The binder covers a largely helical patch on a bacterial protein of the ferric uptake regulator (Fur) family. The patch takes in the beginning of the target's chain, part of another helix and nearby loops, and mixes nonpolar side chains with acidic groups and exposed backbone.

Target sequence: MVLDLLWMEKSHLSARDIFEKLNSRGRSIGHTSVYQNLEALQSAGVIECLDRANGRLYGYRSDPHSHLTCLDSGEIEDIDVELPQDLLDQIQQRTGFRIESYTLQLNGRRLLER

Starting binder, a 73-residue minibinder: SPMSKRERSRRAREEIAREEGLSPEEFDLLSAAAKSILDGDAAEAKEAAKAYGSRGKRILRRMILAIERIAAQ

Predicted structure:
């Protein structure tokens, strides 16, 4: 229920959002059950938990990955973005560090449709 | 008679195990972990993740998803 909802929604949801969506789909599930499932999934590393200004959000992916936050709505999308190797090489040259991993945290607004 | 949700769930986990090439020991641990997480207990899942790493977490996620979908039918 909880994991399947997160997978199908492809979005980051609060525990309250998850509860409301499950019950609107005709599920009879209590608040306590939702919190217990989320705690178990998160502590086992099966899902991710993000702390944001609007509260705690849960996402389907638990592997290291990048996010895109819509500044107008607060929605968070999972994205897969690779930086050009030339940029990584420049950063390594300037810092003297070997870059072994990275993620991007992008913030923006939807482009206007014309 | 039609198979129970419990039996369908077990078959789904067995199919995942076959596709992923799990040993019987790996199946026992990951299958038990997937069921206990749905009861709100992460202890076995943490053990499985420690023992099998990112592969174990991916398979655990597949098993949990299968159990959830069958329970919803």
């Amino acid at each position: 229920m909880v994991l399947d909802l997160l997978w199908m929604e492809k979005s980051h949801l609060s525990a309250r959002d998850i509860f409301e969506k499950l019950n609107s789909r005709g599920r009879s599930i209590g608040h306590t059950s939702v919190y217990q499932n989320l705690e178990a999934l998160q502590s086992a590393g099966v899902i991710e938990c993000l702390d944001r200004a609007n509260g705690r959000l849960y996402g389907y992916r638990s592997d290291p990955h990048s996010h895109l936050t819509c500044l107008d709505s607060g929605e968070i999308e999972d994205i897969d973005v690779e930086l050009p190797q030339d940029l990584l090489d420049q950063i390594q040259q300037r810092t003297g560090f070997r870059i072994e991993s990275y993620t991007l945290q992008l913030n923006g607004r939807r482009l206007l449709e014309r | 008679s039609p198979m129970s949700k419990r039996e369908r769930s077990r078959r789904a986990r067995e199919e995942i195990a076959r596709e992923e090439g799990l040993s019987p020991e790996e199946f026992d641990l990951l299958s038990a972990a997937a069921k206990s997480i749905l009861d709100g207990d992460a202890a076995e899942a943490k053990e499985a993740a420690k023992a099998y790493g990112s592969r174990g977490k991916r398979i655990l996620r597949r098993m949990i998803l299968a159990i959830e979908r069958i329970a919803a039918q």

All structures and effects on binding here are computed, not measured. Each mutant is made from the incumbent, the best design so far, and compared with it. Edited positions always belong to the binder.

## Mutant 1: positions 45 and 61

With alanine 45 to lysine and arginine 61 to glutamine, predicted recognition of the target is poorer. Gln61 keeps the hydrogen bonds to the backbone of target Val46 and Tyr60 and reaches Trp7, but loses the packing on Tyr60 and the bond to Ser62. Lys45 finds no steady partner. Either edit could be responsible, and neither is kept.

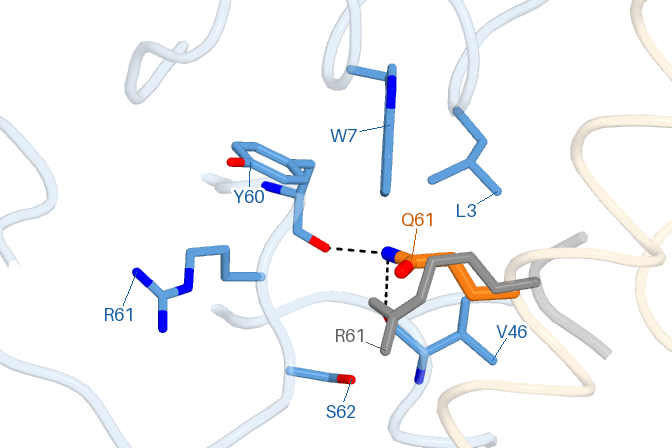
Arginine 61 to glutamine near target Leu3, Trp7, Val46 and Tyr60, with the old side chain gray, the new one orange and target residues blue. Each close-up shows one of several predicted models, with close polar atoms joined by dashes; the text follows the consensus of the predictions, so the two can differ.

## Mutant 2: positions 61 and 72

Swap in arginine 61 to asparagine and alanine 72 to proline, and the design ends up a stronger binder in the model. Asn61 retains the backbone bonds to target Val46 and Tyr60 and now both packs against and hydrogen-bonds to Trp7. Pro72, in a loop, has no lasting contact. A compact side chain may suit position 61, though the edits cannot be separated. Both enter the new incumbent.

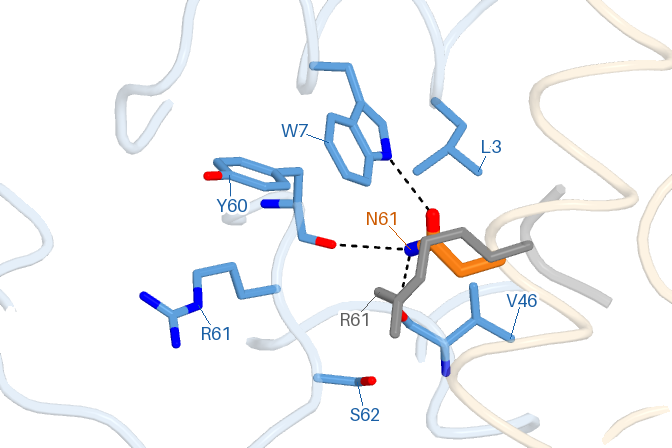
Arginine 61 to asparagine beside target Leu3, Trp7, Val46 and Tyr60.

## Mutant 3: positions 37 and 73

Incorporating isoleucine 37 to phenylalanine and glutamine 73 to phenylalanine is expected to reduce affinity sharply. No reliable bound arrangement emerges. Ile37, on the binder's second helix, rests against target Ala40, Leu41 and Ala44, where a rigid ring may not fit. Gln73 has no steady contact to lose, making position 37 the likelier cause.

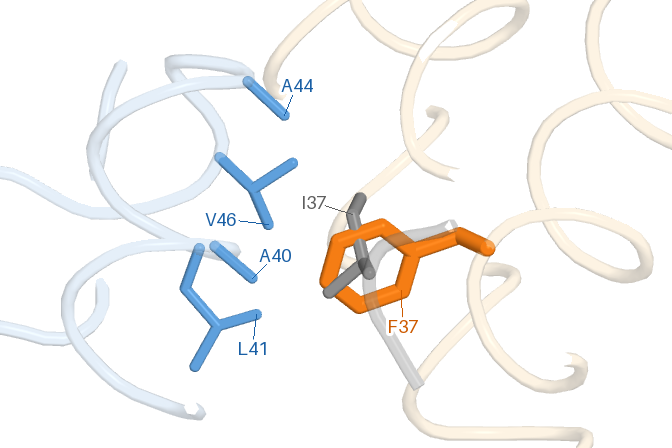
Isoleucine 37 to phenylalanine by target Ala40, Leu41 and Ala44.

## Mutant 4: positions 49 and 60

In the mutant with alanine 49 to leucine and leucine 60 to isoleucine, modelled recognition is far poorer. The binder cannot be placed with confidence. In the incumbent, Ala49 meets target Ala44 and Leu60 meets target Val46. Both edits stay nonpolar, so shape is the probable problem: one adds bulk, and the other moves a branch next to the helix backbone.

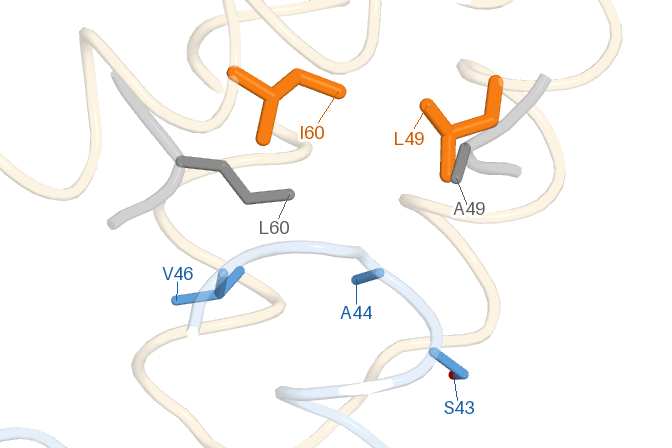
Alanine 49 to leucine and leucine 60 to isoleucine near target Ala44 and Val46.

## Mutant 5: positions 37 and 68

Make the edits isoleucine 37 to threonine and glutamate 68 to arginine, and the predicted result is a much weaker binder. Its placement is uncertain. The incumbent's Glu68 hydrogen-bonds to the backbone of target Met1, Leu3 and Asp4. A helix's first turn exposes amide NH groups, which suit a carboxylate and are poor partners for arginine. Thr37 also puts a hydroxyl into a nonpolar contact.

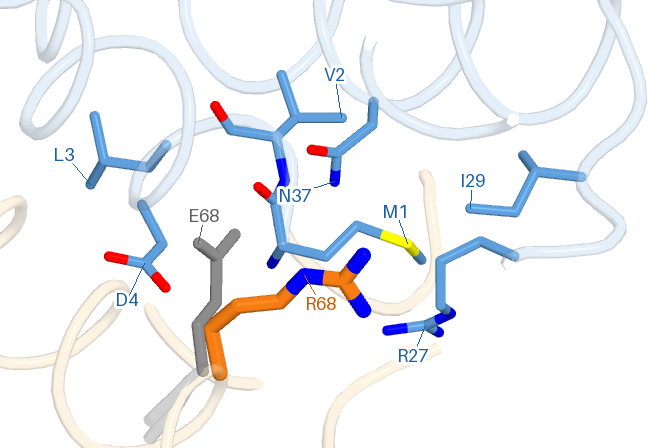
Glutamate 68 to arginine, overlaid on the earlier pose, near target Met1 to Asp4.

## Mutant 6: positions 42 and 52

Introducing alanine 42 to asparagine and tyrosine 52 to asparagine is predicted to lower affinity. Asn42 gains hydrogen bonds to target Glu39 and the Ala40 backbone, while Asn52 loses tyrosine's bond to the Ala44 backbone. Exposed hydrogen bonds compete with water, so the new ones may not repay the loss.

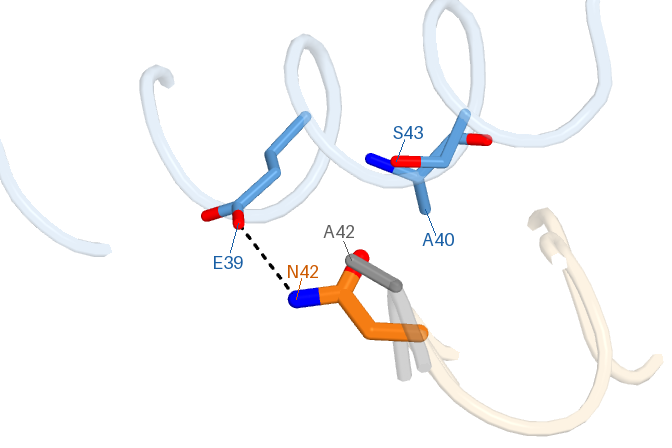
Alanine 42 to asparagine beside target Glu39, Ala40 and Ser43.

## Mutant 7: positions 68 and 69

With glutamate 68 to phenylalanine and arginine 69 to methionine, computed recognition is much poorer. The model settles on no dependable complex. These nonpolar side chains can supply neither Glu68's backbone bonds nor Arg69's salt bridge to target Asp4, which plausibly leaves this end of the binder's fourth helix unanchored.

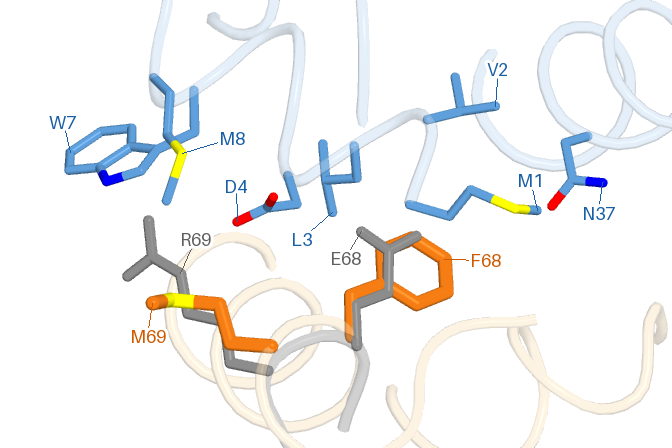
Glutamate 68 to phenylalanine and arginine 69 to methionine by target Met1 to Asp4.

## Mutant 8: positions 60 and 68

Swap in leucine 60 to alanine and glutamate 68 to leucine, and the binder comes out far weaker in prediction. There is no trustworthy pose to inspect. Alanine probably falls short of target Val46, and leucine, though close to glutamate in size, cannot accept hydrogen bonds from the target's backbone.

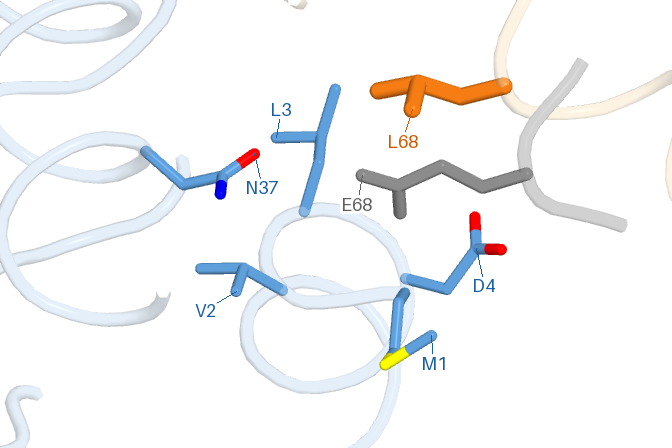
Glutamate 68 to leucine near target Met1 to Asp4.

## Mutant 9: positions 42 and 68

Incorporating alanine 42 to histidine and glutamate 68 to methionine is expected to cut affinity severely. The binder again lacks a clear placement. Methionine has glutamate's reach and flexibility without its carboxylate, suggesting that reach is not enough. His42 may also crowd target Glu39 and Ala40.

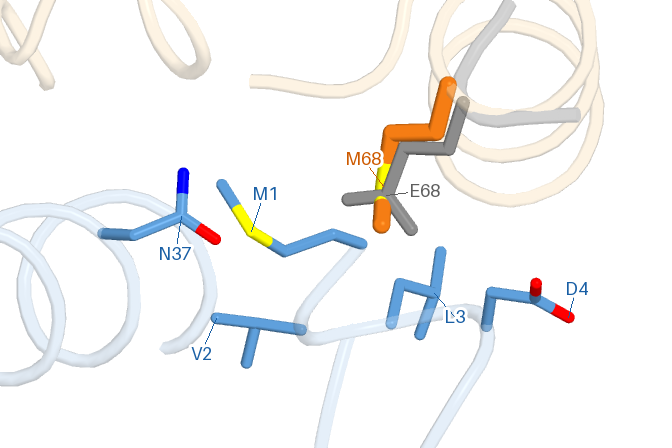
Glutamate 68 to methionine, overlaid on the earlier pose, near target Met1 to Asp4.

## Mutant 10: positions 60 and 73

In the mutant with leucine 60 to glutamine and glutamine 73 to alanine, predicted recognition is far poorer. No convincing complex forms in the model. Since the binder's last residue has no steady contact, suspicion falls on Gln60, which offers a polar amide to the nonpolar target Val46.

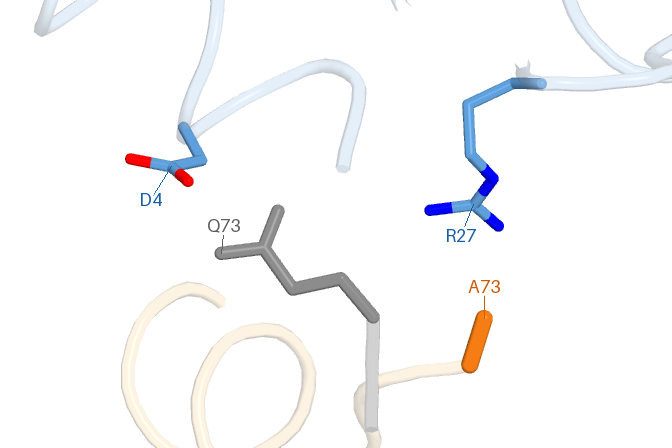
Glutamine 73 to alanine, overlaid on the earlier pose, with target Asp4 and Arg27.

## Mutant 11: positions 5 and 61

Swap in lysine 5 to arginine and asparagine 61 to alanine, and the design is predicted to bind much like the incumbent, which stays. Position 5 has no steady contact either way. Ala61 gives up asparagine's hydrogen bonds and only grazes target Leu3 and Val46. Those bonds apparently add little net benefit, a warning against crediting them for mutant 2.

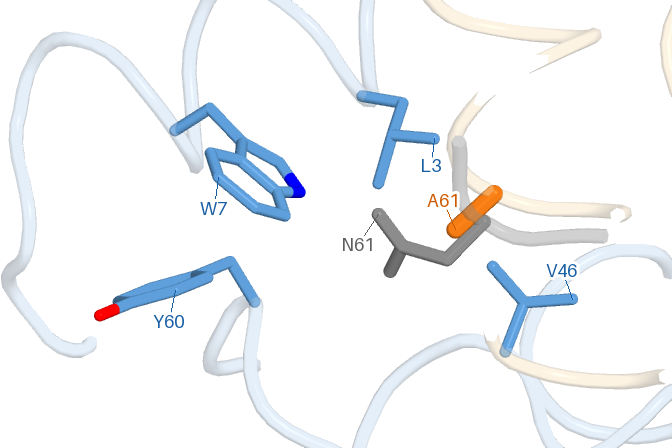
Asparagine 61 to alanine among target Leu3, Trp7, Val46 and Tyr60.

## Mutant 12: positions 61 and 64

Incorporating asparagine 61 to phenylalanine and isoleucine 64 to valine is predicted to boost affinity. Phe61 makes no hydrogen bonds but nestles against target Leu3, Trp7, Val46 and Tyr60. The smaller Val64 keeps target Leu3 while releasing Leu41 and Val46. Burying a ring among these nonpolar and aromatic groups is a plausible gain, perhaps with valine making room, though neither edit is tested alone. Both carry forward into the new incumbent.

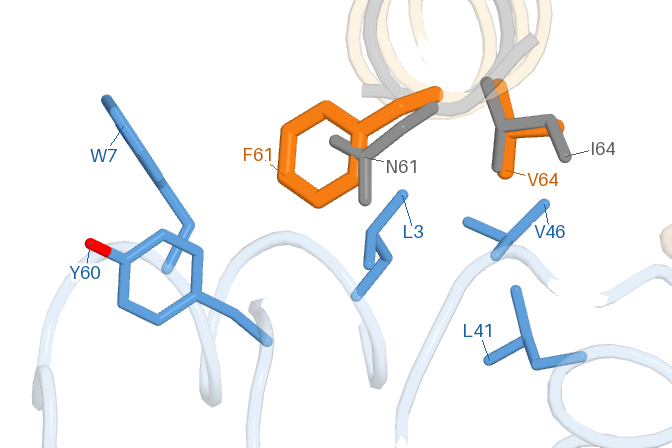
Asparagine 61 to phenylalanine and isoleucine 64 to valine with target Leu3, Trp7, Leu41, Val46 and Tyr60.

## Mutant 13: positions 52 and 68

With tyrosine 52 to aspartate and glutamate 68 to aspartate, modelled recognition is much poorer. Asp68 still bonds to the backbone of target Met1 and Asp4 but loses Leu3 altogether, and Asp52 drops the bond to target Ala44. The charge at 68 is preserved, so length seems to matter too, although position 52 may share the blame.

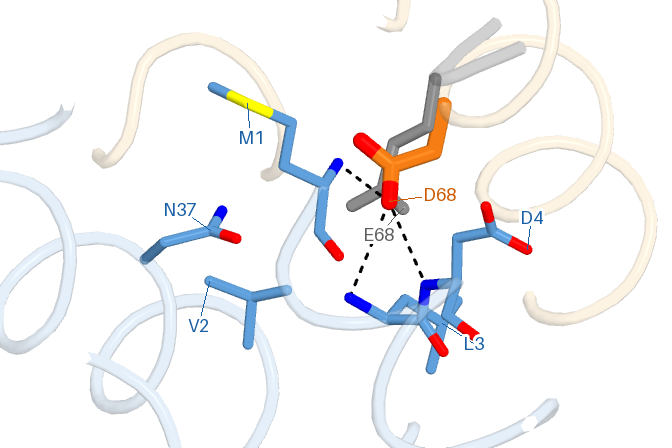
Glutamate 68 to aspartate beside target Met1 to Asp4.

## Mutant 14: positions 40 and 68

Make the edits glycine 40 to valine and glutamate 68 to leucine, and the computed result is a far weaker binder. No pose is credible. Leucine again removes the carboxylate that meets the target's backbone. Gly40 only brushes target Gln36 and Ala40, but valine could strain the binder loop it sits in.

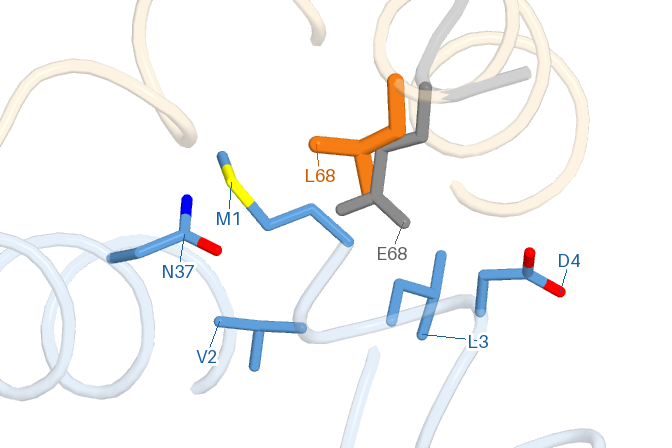
Glutamate 68 to leucine, overlaid on the earlier pose, near target Met1 to Asp4.

## Mutant 15: positions 61 and 72

Introducing phenylalanine 61 to arginine and proline 72 to alanine is expected to reduce affinity. Both edits restore starting residues. Arg61 now packs only against target Val46, giving up Leu3, Trp7 and Tyr60, while Ala72 merely skims target Arg27. The lost packing supports the inference that the ring is useful here.

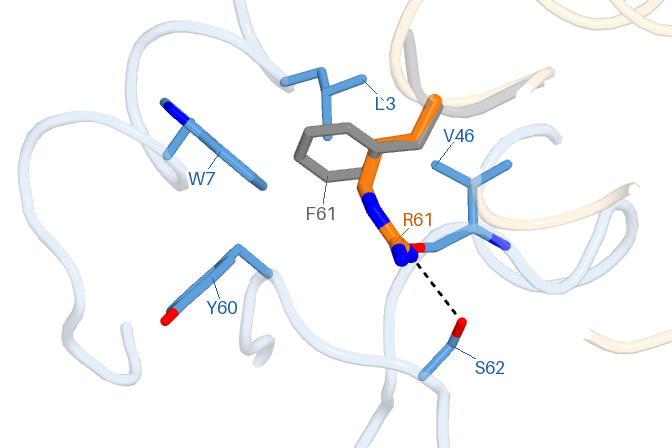
Phenylalanine 61 to arginine near target Leu3, Trp7, Val46 and Tyr60.

## Mutant 16: positions 42 and 65

In the mutant with alanine 42 to arginine and leucine 65 to tryptophan, predicted recognition is far poorer. The binder moves on the target. Leu65 lies against target Leu3, Asp4 and Trp7, whereas Trp65 meets Leu22, Val34, Asn37, Leu38 and Leu41. Arg42 leaves target Glu39 for Ser43 and Ala44, and binder Ala45 and Ala49 lose their contacts. The larger side chains probably do not fit the original arrangement.

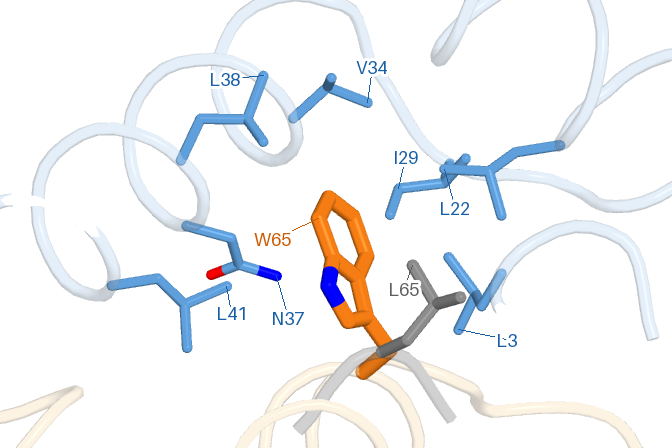
Leucine 65 to tryptophan, with the old binder overlaid on the new pose, near target Leu22, Val34, Leu38 and Leu41.

## Mutant 17: positions 46 and 69

Swap in lysine 46 to glutamate and arginine 69 to leucine, and the binder ends up much weaker in the model. It shifts position here too. Leu69 touches target Leu3 in place of the salt bridge to Asp4, and Glu46 settles against target Ala44. The lost charge pair may help hold the helix in register, though the charge reversal at 46 could contribute.

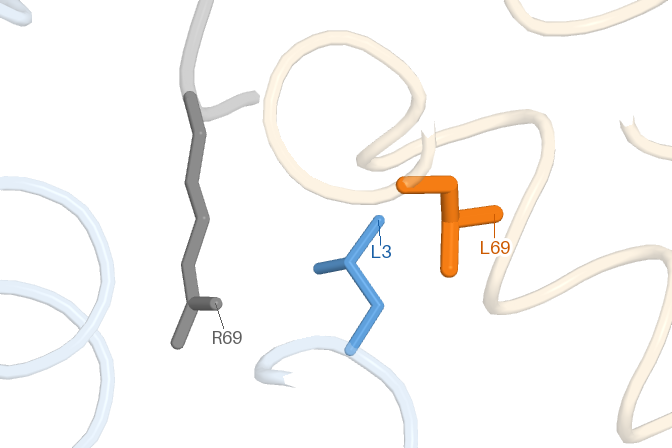
Arginine 69 to leucine, with the old binder overlaid on the new pose, beside target Leu3.

## Mutant 18: positions 68 and 69

Incorporating glutamate 68 to isoleucine and arginine 69 to leucine is predicted to reduce affinity greatly. The model cannot locate the binder reliably. As in mutant 7, nonpolar groups replace both polar partners of target Met1 to Asp4, and the improved incumbent evidently cannot make up the difference.

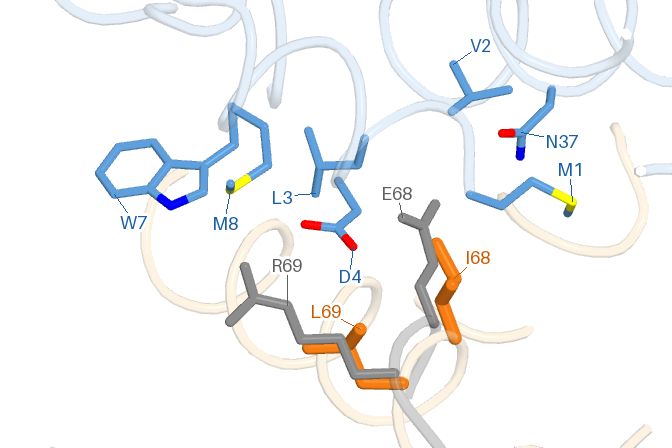
Glutamate 68 to isoleucine and arginine 69 to leucine, overlaid on the earlier pose, near target Met1 to Asp4.

## Mutant 19: positions 60 and 61

With leucine 60 to methionine and phenylalanine 61 to tyrosine, computed recognition is far poorer. Tyr61 keeps all of phenylalanine's packing partners, while Met60 hardly reaches target Val46 and small contacts along the target's helix rearrange. Looser packing or an unsatisfied hydroxyl may contribute, but the contacts do not explain so large a drop.

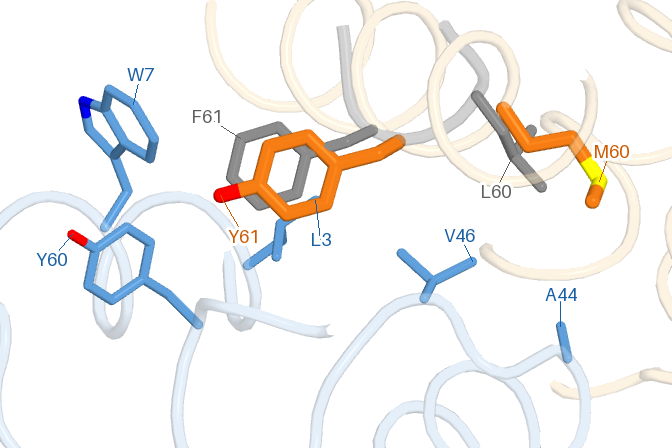
Leucine 60 to methionine and phenylalanine 61 to tyrosine with target Leu3, Trp7, Val46 and Tyr60.

## What this target wants

The best design is mutant 12, which carries arginine 61 to phenylalanine, isoleucine 64 to valine and alanine 72 to proline relative to the start. It is predicted to bind far better than the starting design, with a confidently modelled interface.

Final binder: SPMSKRERSRRAREEIAREEGLSPEEFDLLSAAAKSILDGDAAEAKEAAKAYGSRGKRILFRMVLAIERIAPQ

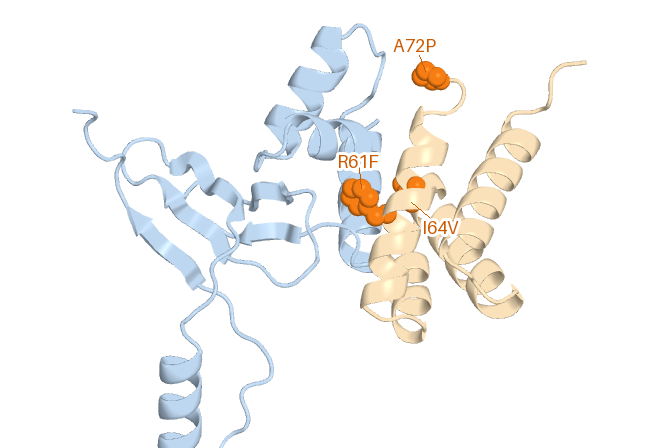
The final complex, with the target pale blue, the binder pale orange and side chains that differ from the start as orange spheres.

The predictions favor a nonpolar face on the binder's fourth helix: Phe61 against target Leu3, Trp7, Val46 and Tyr60, with Leu60 on target Val46 and Val64 and Leu65 on target Leu3. They also favor polar anchors beside it, with Glu68 meeting the backbone at the start of the target's chain and Arg69 pairing with target Asp4. Every mutant that replaces Leu60, Glu68 or Arg69 fares far worse, even with a similar side chain, though each carries a second edit.

Along target Glu39 to Ala44, the predictions favor binder Ile37, small residues such as alanine at 42, 45 and 49, and Tyr52 bonding to the target's backbone. They argue against adding bulk there or at binder position 65, putting a polar group at 60, and trading the charged anchors for nonpolar side chains.